# Nanobody design against a MerR family regulator

The target is a MerR family transcriptional regulator from a Gammaproteobacteria bacterium.

Target sequence: MASTPKQTLTGLILDDNCLFTLDEMSKACAVRIEFIIELVDEGIVEPMQRQRKQSQWSFTGRSMLRVRKARRLQQDLGINLAGIALVLDMLEENERLRERLSRLL

Starting nanobody, numbered sequentially like the target: QVKLQESGGGLVQPGGSLRLSCASSVPLSSFSQMGWYRQAPGKQRELVAGIRSSGDTQYADSVKGRFTISRDDAKNTVFLQMNSLTTEDTAVYYCNAITLGIGDFDQYWGQGTQVTVSS

The two are predicted to dock like this:
Amino acid sequence: MASTPKQTLTGLILDDNCLFTLDEMSKACAVRIEFIIELVDEGIVEPMQRQRKQSQWSFTGRSMLRVRKARRLQQDLGINLAGIALVLDMLEENERLRERLSRLL
Amino acid sequence: QVKLQESGGGLVQPGGSLRLSCASSVPLSSFSQMGWYRQAPGKQRELVAGIRSSGDTQYADSVKGRFTISRDDAKNTVFLQMNSLTTEDTAVYYCNAITLGIGDFDQYWGQGTQVTVSS
Repeated sequence: MASTPKQTLTGLILDDNCLFTLDEMSKACAVRIEFIIELVDEGIVEPMQRQRKQSQWSFTGRSMLRVRKARRLQQDLGINLAGIALVLDMLEENERLRERLSRLL
Repeated sequence: QVKLQESGGGLVQPGGSLRLSCASSVPLSSFSQMGWYRQAPGKQRELVAGIRSSGDTQYADSVKGRFTISRDDAKNTVFLQMNSLTTEDTAVYYCNAITLGIGDFDQYWGQGTQVTVSS
């Protein structure tokens, strides 16, 4: 069994080297392309080649995780994108702090 | 169950060529993308080359111009032609495939094939 030391989503292994197009992100996250574009505009996710045409954008598996979390926050809480960005930043800082704590214990 | 089987690895002298094959137990049309990754001892696994169902390809900068990824849908096989090999290309090469579904995806790996470039 080949394993990867990458973040997982629902038991799937996501790799920073695994790249997805905008269409693939839309399909895999069950969101409209416009939603992903809005997330990019808000700075919540960043394509590898932001300066290129949207049709040429590629996203990492880490970006896919953020899109899926953003979708859940919008669905569950009904907050706007700025609120989603704030919550995601807070969650990541919390995880960072917890990881530091686990190393001290 | 999706199975990927690599072959074609081996020992080759610097400047030589090898052709890797990855046979799939299912039609390649089942995958949104396939690719080759490699992992040298003590290093992280890295993308070498990828090919999408559209036929679009991508390559790591270190292999551009030397490696070519291709697919043969009739044989359910993806190939990696490796030319002008150097010792830096020594690694285990893994075949990878991704299926995309609505709100989900799956990733599949082969067991790897060793490529050793040595004089």

All structures and binding effects here are computed estimates, which only experiments could confirm.

## 1. L100Y and F105W

The first candidate enlarged two residues in the nanobody's CDR3 loop. The starting design had no reliable pose, so neither had known contacts. The predicted effect was negative, and the start remained the incumbent. The variant could not be placed reliably either, leaving the result unexplained.

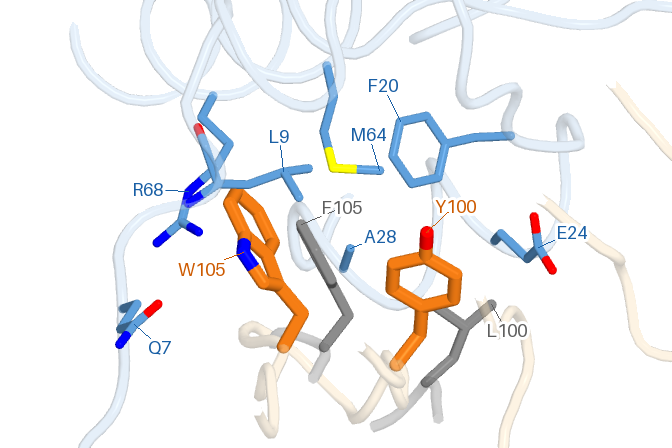
L100Y and F105W near target F20, A28 and M64, with old side chains gray, new ones orange and target residues blue. Each close-up shows one of several predicted models, with close polar atoms joined by dashes; some don't hold up in repeat predictions, and the text doesn't count them.

## 2. Q58R and L100V

These swaps, again on the unplaced start, put arginine in CDR2 and shortened a CDR3 side chain. The modelled interaction got stronger, and both were kept. A pose emerged, with R58 against target L19 and V100 against target F20, E24, K27 and A28. V100 also made a backbone hydrogen bond with K27. Compact valine may suit that surface, though either swap could be responsible.

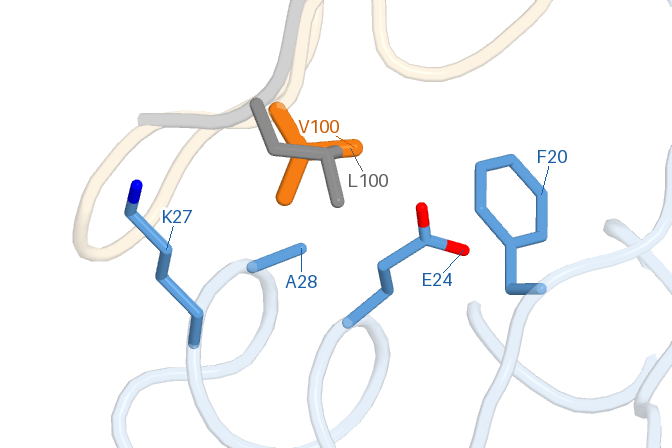
L100V beside target F20, E24, K27 and A28.

## 3. I98T and G103S

In CDR3, I98 rested on target C18 and F20, while G103's backbone hydrogen-bonded to target K27 and R68. This candidate badly underperformed the incumbent in silico and had no dependable pose. Polar threonine may cover that greasy patch poorly, but serine's share is unknown.

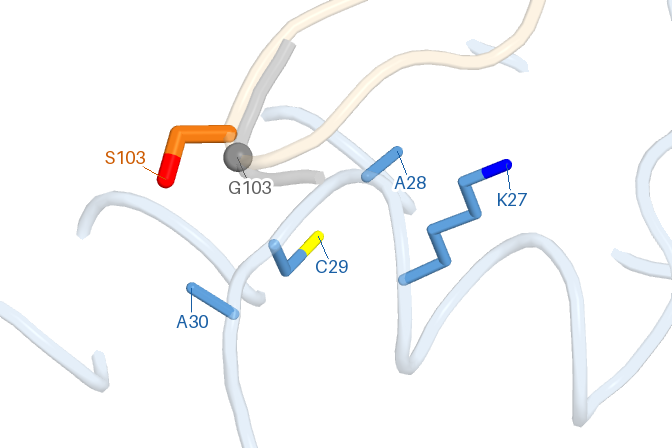
G103S near target K27, A28 and A30.

## 4. G101P, G103Q and D104K

Binder G101 grazed target K27 and A28, and G103 and D104 paired with those residues, respectively, backbone to backbone. Predicted affinity fell sharply, and no clear pose remained. Proline may have distorted the loop, or lysine may have been repelled by the target's nearby basic residues.

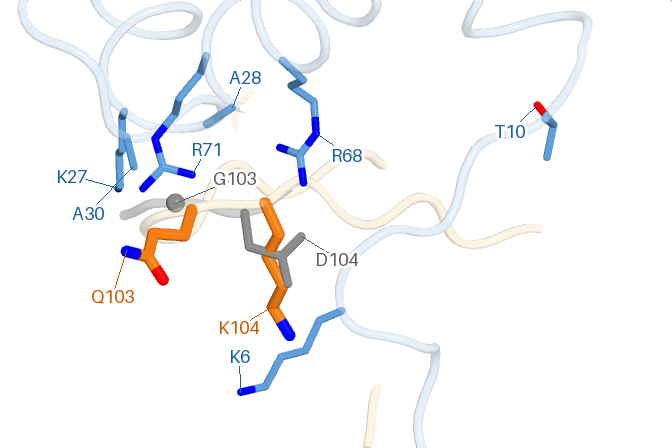
G103Q and D104K near target K27, A28, R68 and R71.

## 5. R52V and V100S

R52, in CDR2, formed a salt bridge with target E24 and a hydrogen bond to the target's L19 backbone. V100 lay against the target helix carrying E24. The swaps were predicted to be severely damaging, and the pose became uncertain. Valine cannot make arginine's bonds and serine offers little nonpolar surface, so either loss could have mattered.

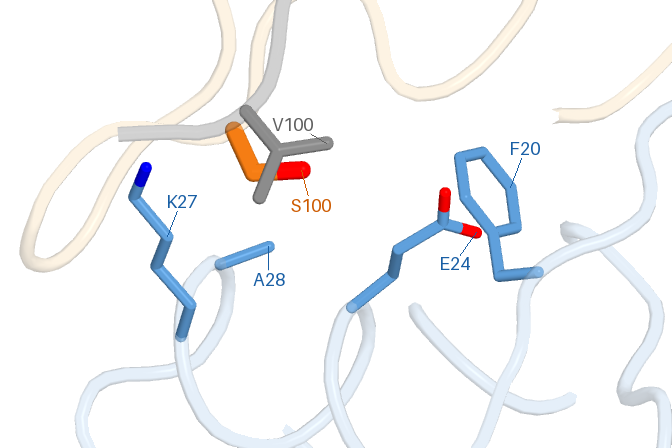
V100S beside target F20, E24, K27 and A28.

## 6. G101V, I102W, D104N and D106G

Binder G101 brushed target K27 and A28, I102 leaned on K27, D104 bonded to A28's backbone, and D106 had no stable partner. The candidate outperformed the incumbent in silico and replaced it. In a shifted pose, W102 covered target K27 and A30, N104 kept the backbone bond, and V100 left target F20. V101 and G106 added no contacts. The broad tryptophan ring plausibly helped, though it was not tested alone.

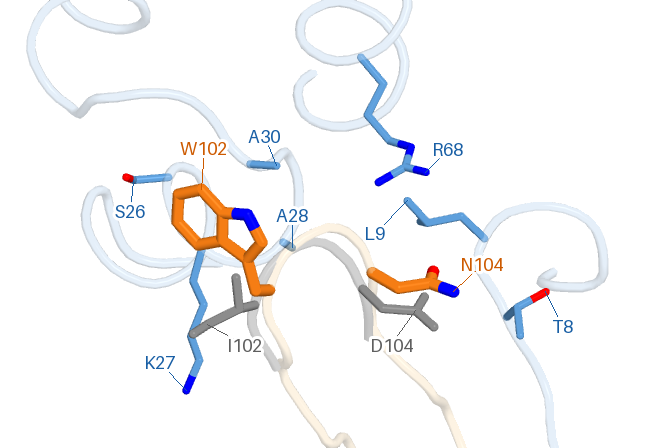
I102W and D104N near target K27, A28, A30 and R68.

## 7. R58I, V100K and Y108V

R58 only skimmed target N17 and L19, V100 sat against target E24, K27 and A28, and Y108 made no lasting contact. The modelled interaction got much weaker, with no trustworthy pose. A long, charged lysine beside target K27 is one possible cause.

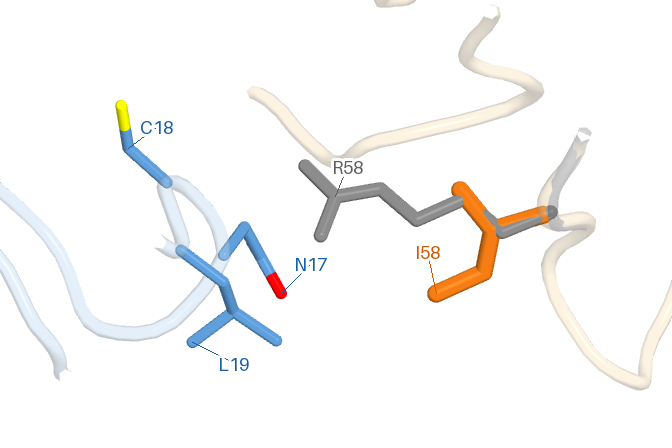
R58I, overlaid on the incumbent's pose, near target N17, C18 and L19.

## 8. F105V and Q107E

Binder F105 spread across target L12, L14, F20, A28 and M64, while Q107 lightly touched target Q7, L12 and I13. The pair was predicted to be advantageous and was carried forward. V105 retained F20, A28 and M64, and E107 settled against I13. As the pose shifted, V100 regained target F20 and G103 lost its bond to target R68. A smaller side chain at 105 may have let the loop seat better.

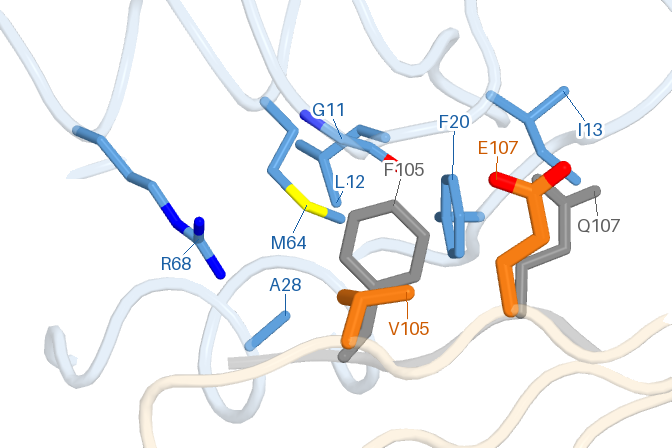
F105V and Q107E near target I13, F20, A28 and M64.

## 9. V100F and V105L

Both binder valines touched target F20 and A28, with V100 also reaching E24 and K27, and V105 reaching M64. Enlarging them had a strongly negative predicted effect. F100 kept the same partners, but L105 moved to target L9 and E107 left target I13. Although binder Q33 gained a hydrogen bond to target E24, the added bulk seems to have displaced part of CDR3.

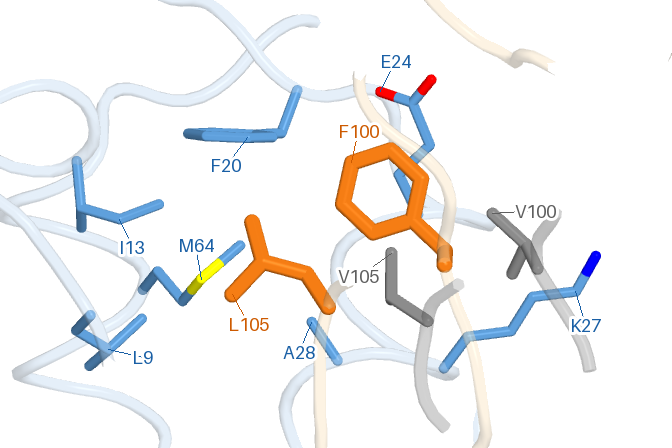
V100F and V105L near target L9, F20, A28 and M64.

## 10. V100D and W102Q

Binder V100 and W102 lay on either side of target K27, toward F20 and A30 respectively. With polar replacements, predicted affinity fell steeply and no convincing pose was found. Nonpolar packing was probably lost, and aspartate would have sat near acidic target E24.

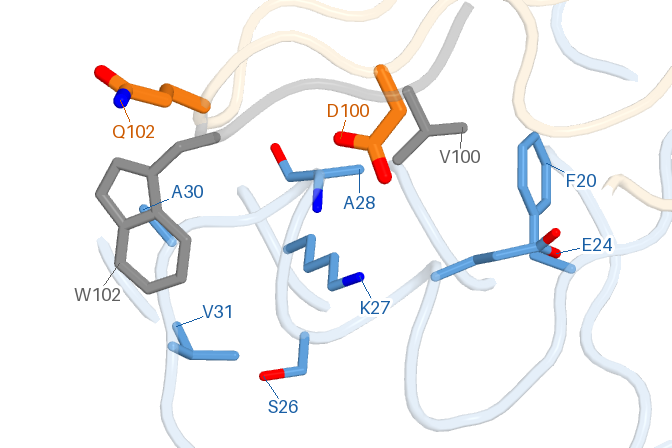
V100D and W102Q near target F20, E24, K27 and A30.

## 11. R58L and I98F

R58 now hydrogen-bonded to the target's N17 backbone, and I98 touched target C18. The candidate underperformed in silico. F98 reached target I13 as well as C18, but L58 merely brushed target L19, and binder Q33 lost its bond to L19's backbone. The extra packing apparently did not repay the lost hydrogen bonds.

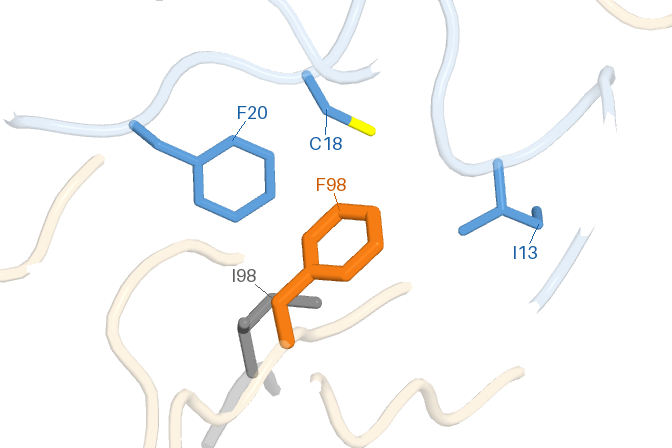
I98F beside target I13, C18 and F20.

## 12. S32R and N104D

S32, in CDR1, had only glancing contact with target E24, as did N104 with target A28 and R68. The predicted effect was heavily negative. Yet R32 formed a salt bridge with E24, D104 paired with A28's backbone, and E107 bonded to target T10. Binder Q33 lost its bond to target L19, but the contacts do not explain so large a drop.

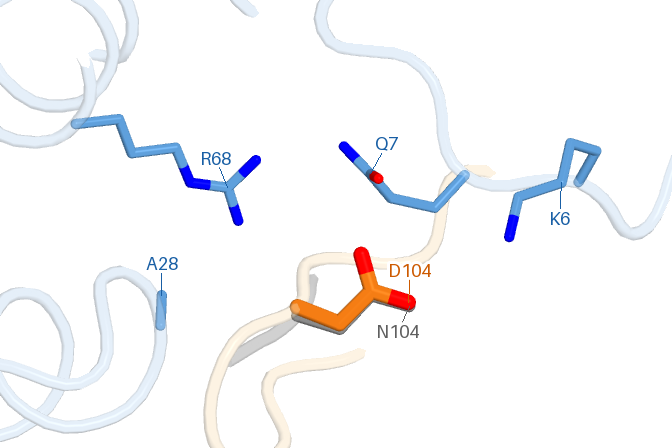
N104D near target K6, A28 and R68.

## 13. I98M and V105D

Binder I98 lay on target C18, and V105 on target F20, A28 and M64. These swaps were predicted to be highly damaging and left the pose unresolved. Burying aspartate's charge against a nonpolar patch is the likelier culprit, although methionine may have contributed.

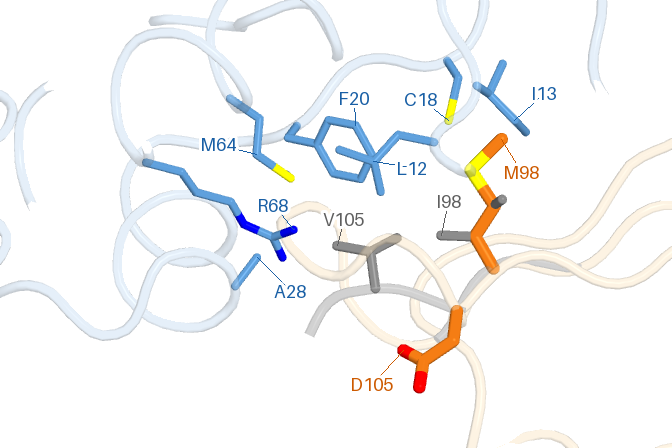
I98M and V105D, overlaid on the incumbent's pose, near target C18, F20 and M64.

## 14. S32N, S53D and G103D

S32 grazed target E24, S53 in CDR2 had no steady partner, and G103 paired with the target's K27 backbone. Predicted affinity rose, making this the incumbent. D103 kept that bond, packed against target A30 and formed salt bridges with target R68 and R71. N32 hydrogen-bonded to E24. These gains probably outweighed any repulsion from placing D53 near the likewise negative E24.

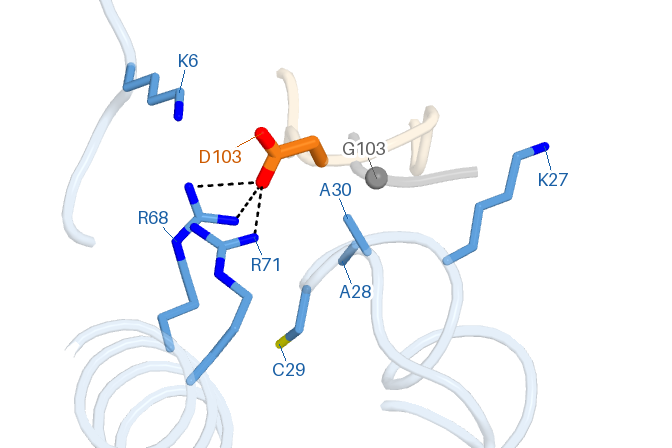
G103D beside target K27, A30, R68 and R71.

## 15. W102M and D103I

Binder W102 covered target K27 and A30, while D103 engaged those residues and target R68 and R71. The modelled interaction became far weaker. M102 scarcely reached K27, I103 made only a backbone bond with R68, and N104 lost its backbone pairing with target A28. Both the ring's packing and the charge pairing probably mattered.

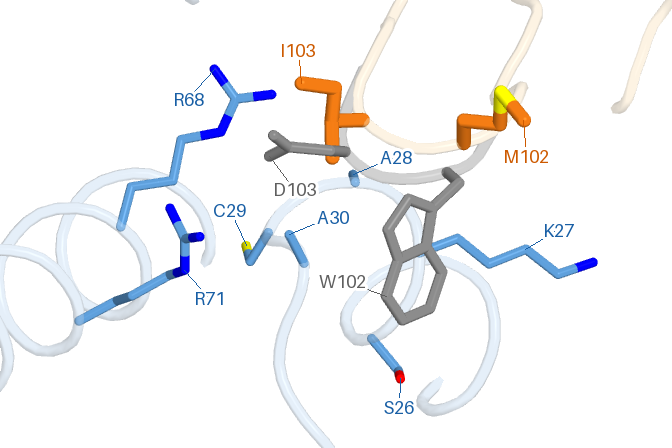
W102M and D103I near target K27, A30, R68 and R71.

## 16. R58H, V100I, V105R and E107N

R58 bonded to the target's N17 backbone, V100 sat by target F20 and A28, and V105 and E107 touched target M64 and I13, respectively. In silico the candidate underperformed by a wide margin, with no credible pose. Arginine at 105 would bring bulk and charge to a nonpolar site near target R68, but no swap was isolated.

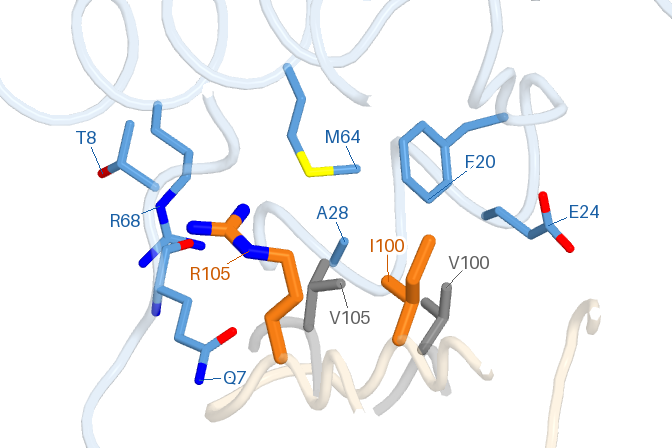
V100I and V105R, overlaid on the incumbent's pose, near target F20, M64 and R68.

## 17. R58Q, N104D, G106D and E107Q

These swaps restored starting residues. R58 and N104 had bonded to the target backbone at N17 and A28, E107 had touched target I13, and G106 had no stable contact. Predicted affinity fell a long way. The nanobody took a different pose, with Q58 on target L86, Q107 bonding to and resting on target L77, and neither aspartate engaged. Together, the replaced residues probably helped favor the earlier site.

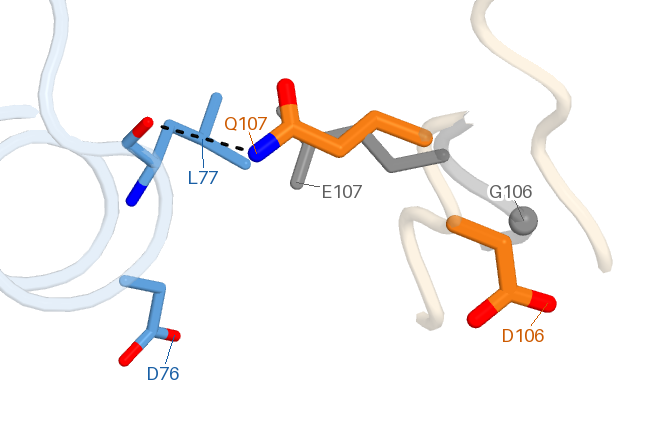
G106D and E107Q near target D76 and L77, with the old binder overlaid on the new pose.

## The best design and what the target wants

Candidate 14 was best overall, combining the swaps from candidates 2, 6, 8 and 14. It far outperformed the start in silico, though its interface was predicted with only moderate confidence.

Final sequence: QVKLQESGGGLVQPGGSLRLSCASSVPLSSFNQMGWYRQAPGKQRELVAGIRDSGDTRYADSVKGRFTISRDDAKNTVFLQMNSLTTEDTAVYYCNAITVVWDNVGEYWGQGTQVTVSS

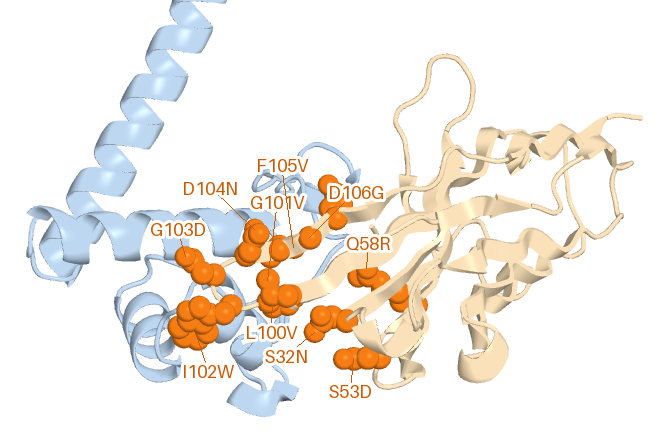
The final complex, with the target pale blue, the binder pale orange and changed side chains as orange spheres.

Because swaps always came in groups, preferences at single positions remain inferences. The predictions favor a CDR3 with nonpolar I98 on target C18 and F20, and compact valines at 100 and 105 facing the target's F20, A28 and M64 patch. They also favor a broad aromatic at 102 over target K27 and A30, an acid at 103 for target R68 and R71, and backbone pairing from 103 and 104 to target K27 and A28.

Around this core, the modelled interface uses polar side chains: binder N32 and R52 for target E24, Q33 and R52 for the target's L19 backbone, and R58 for its N17 backbone. Binder E107 rests on target I13, while framework Y37 and R45 cover target L12, and framework L47 meets target N17.

The predictions argue against bulkier, polar or charged residues at binder positions 100 and 105, and against giving up R52, R58, W102 or D103. They also caution against judging a swap by one attractive contact, since a new salt bridge can accompany a much weaker modelled interaction.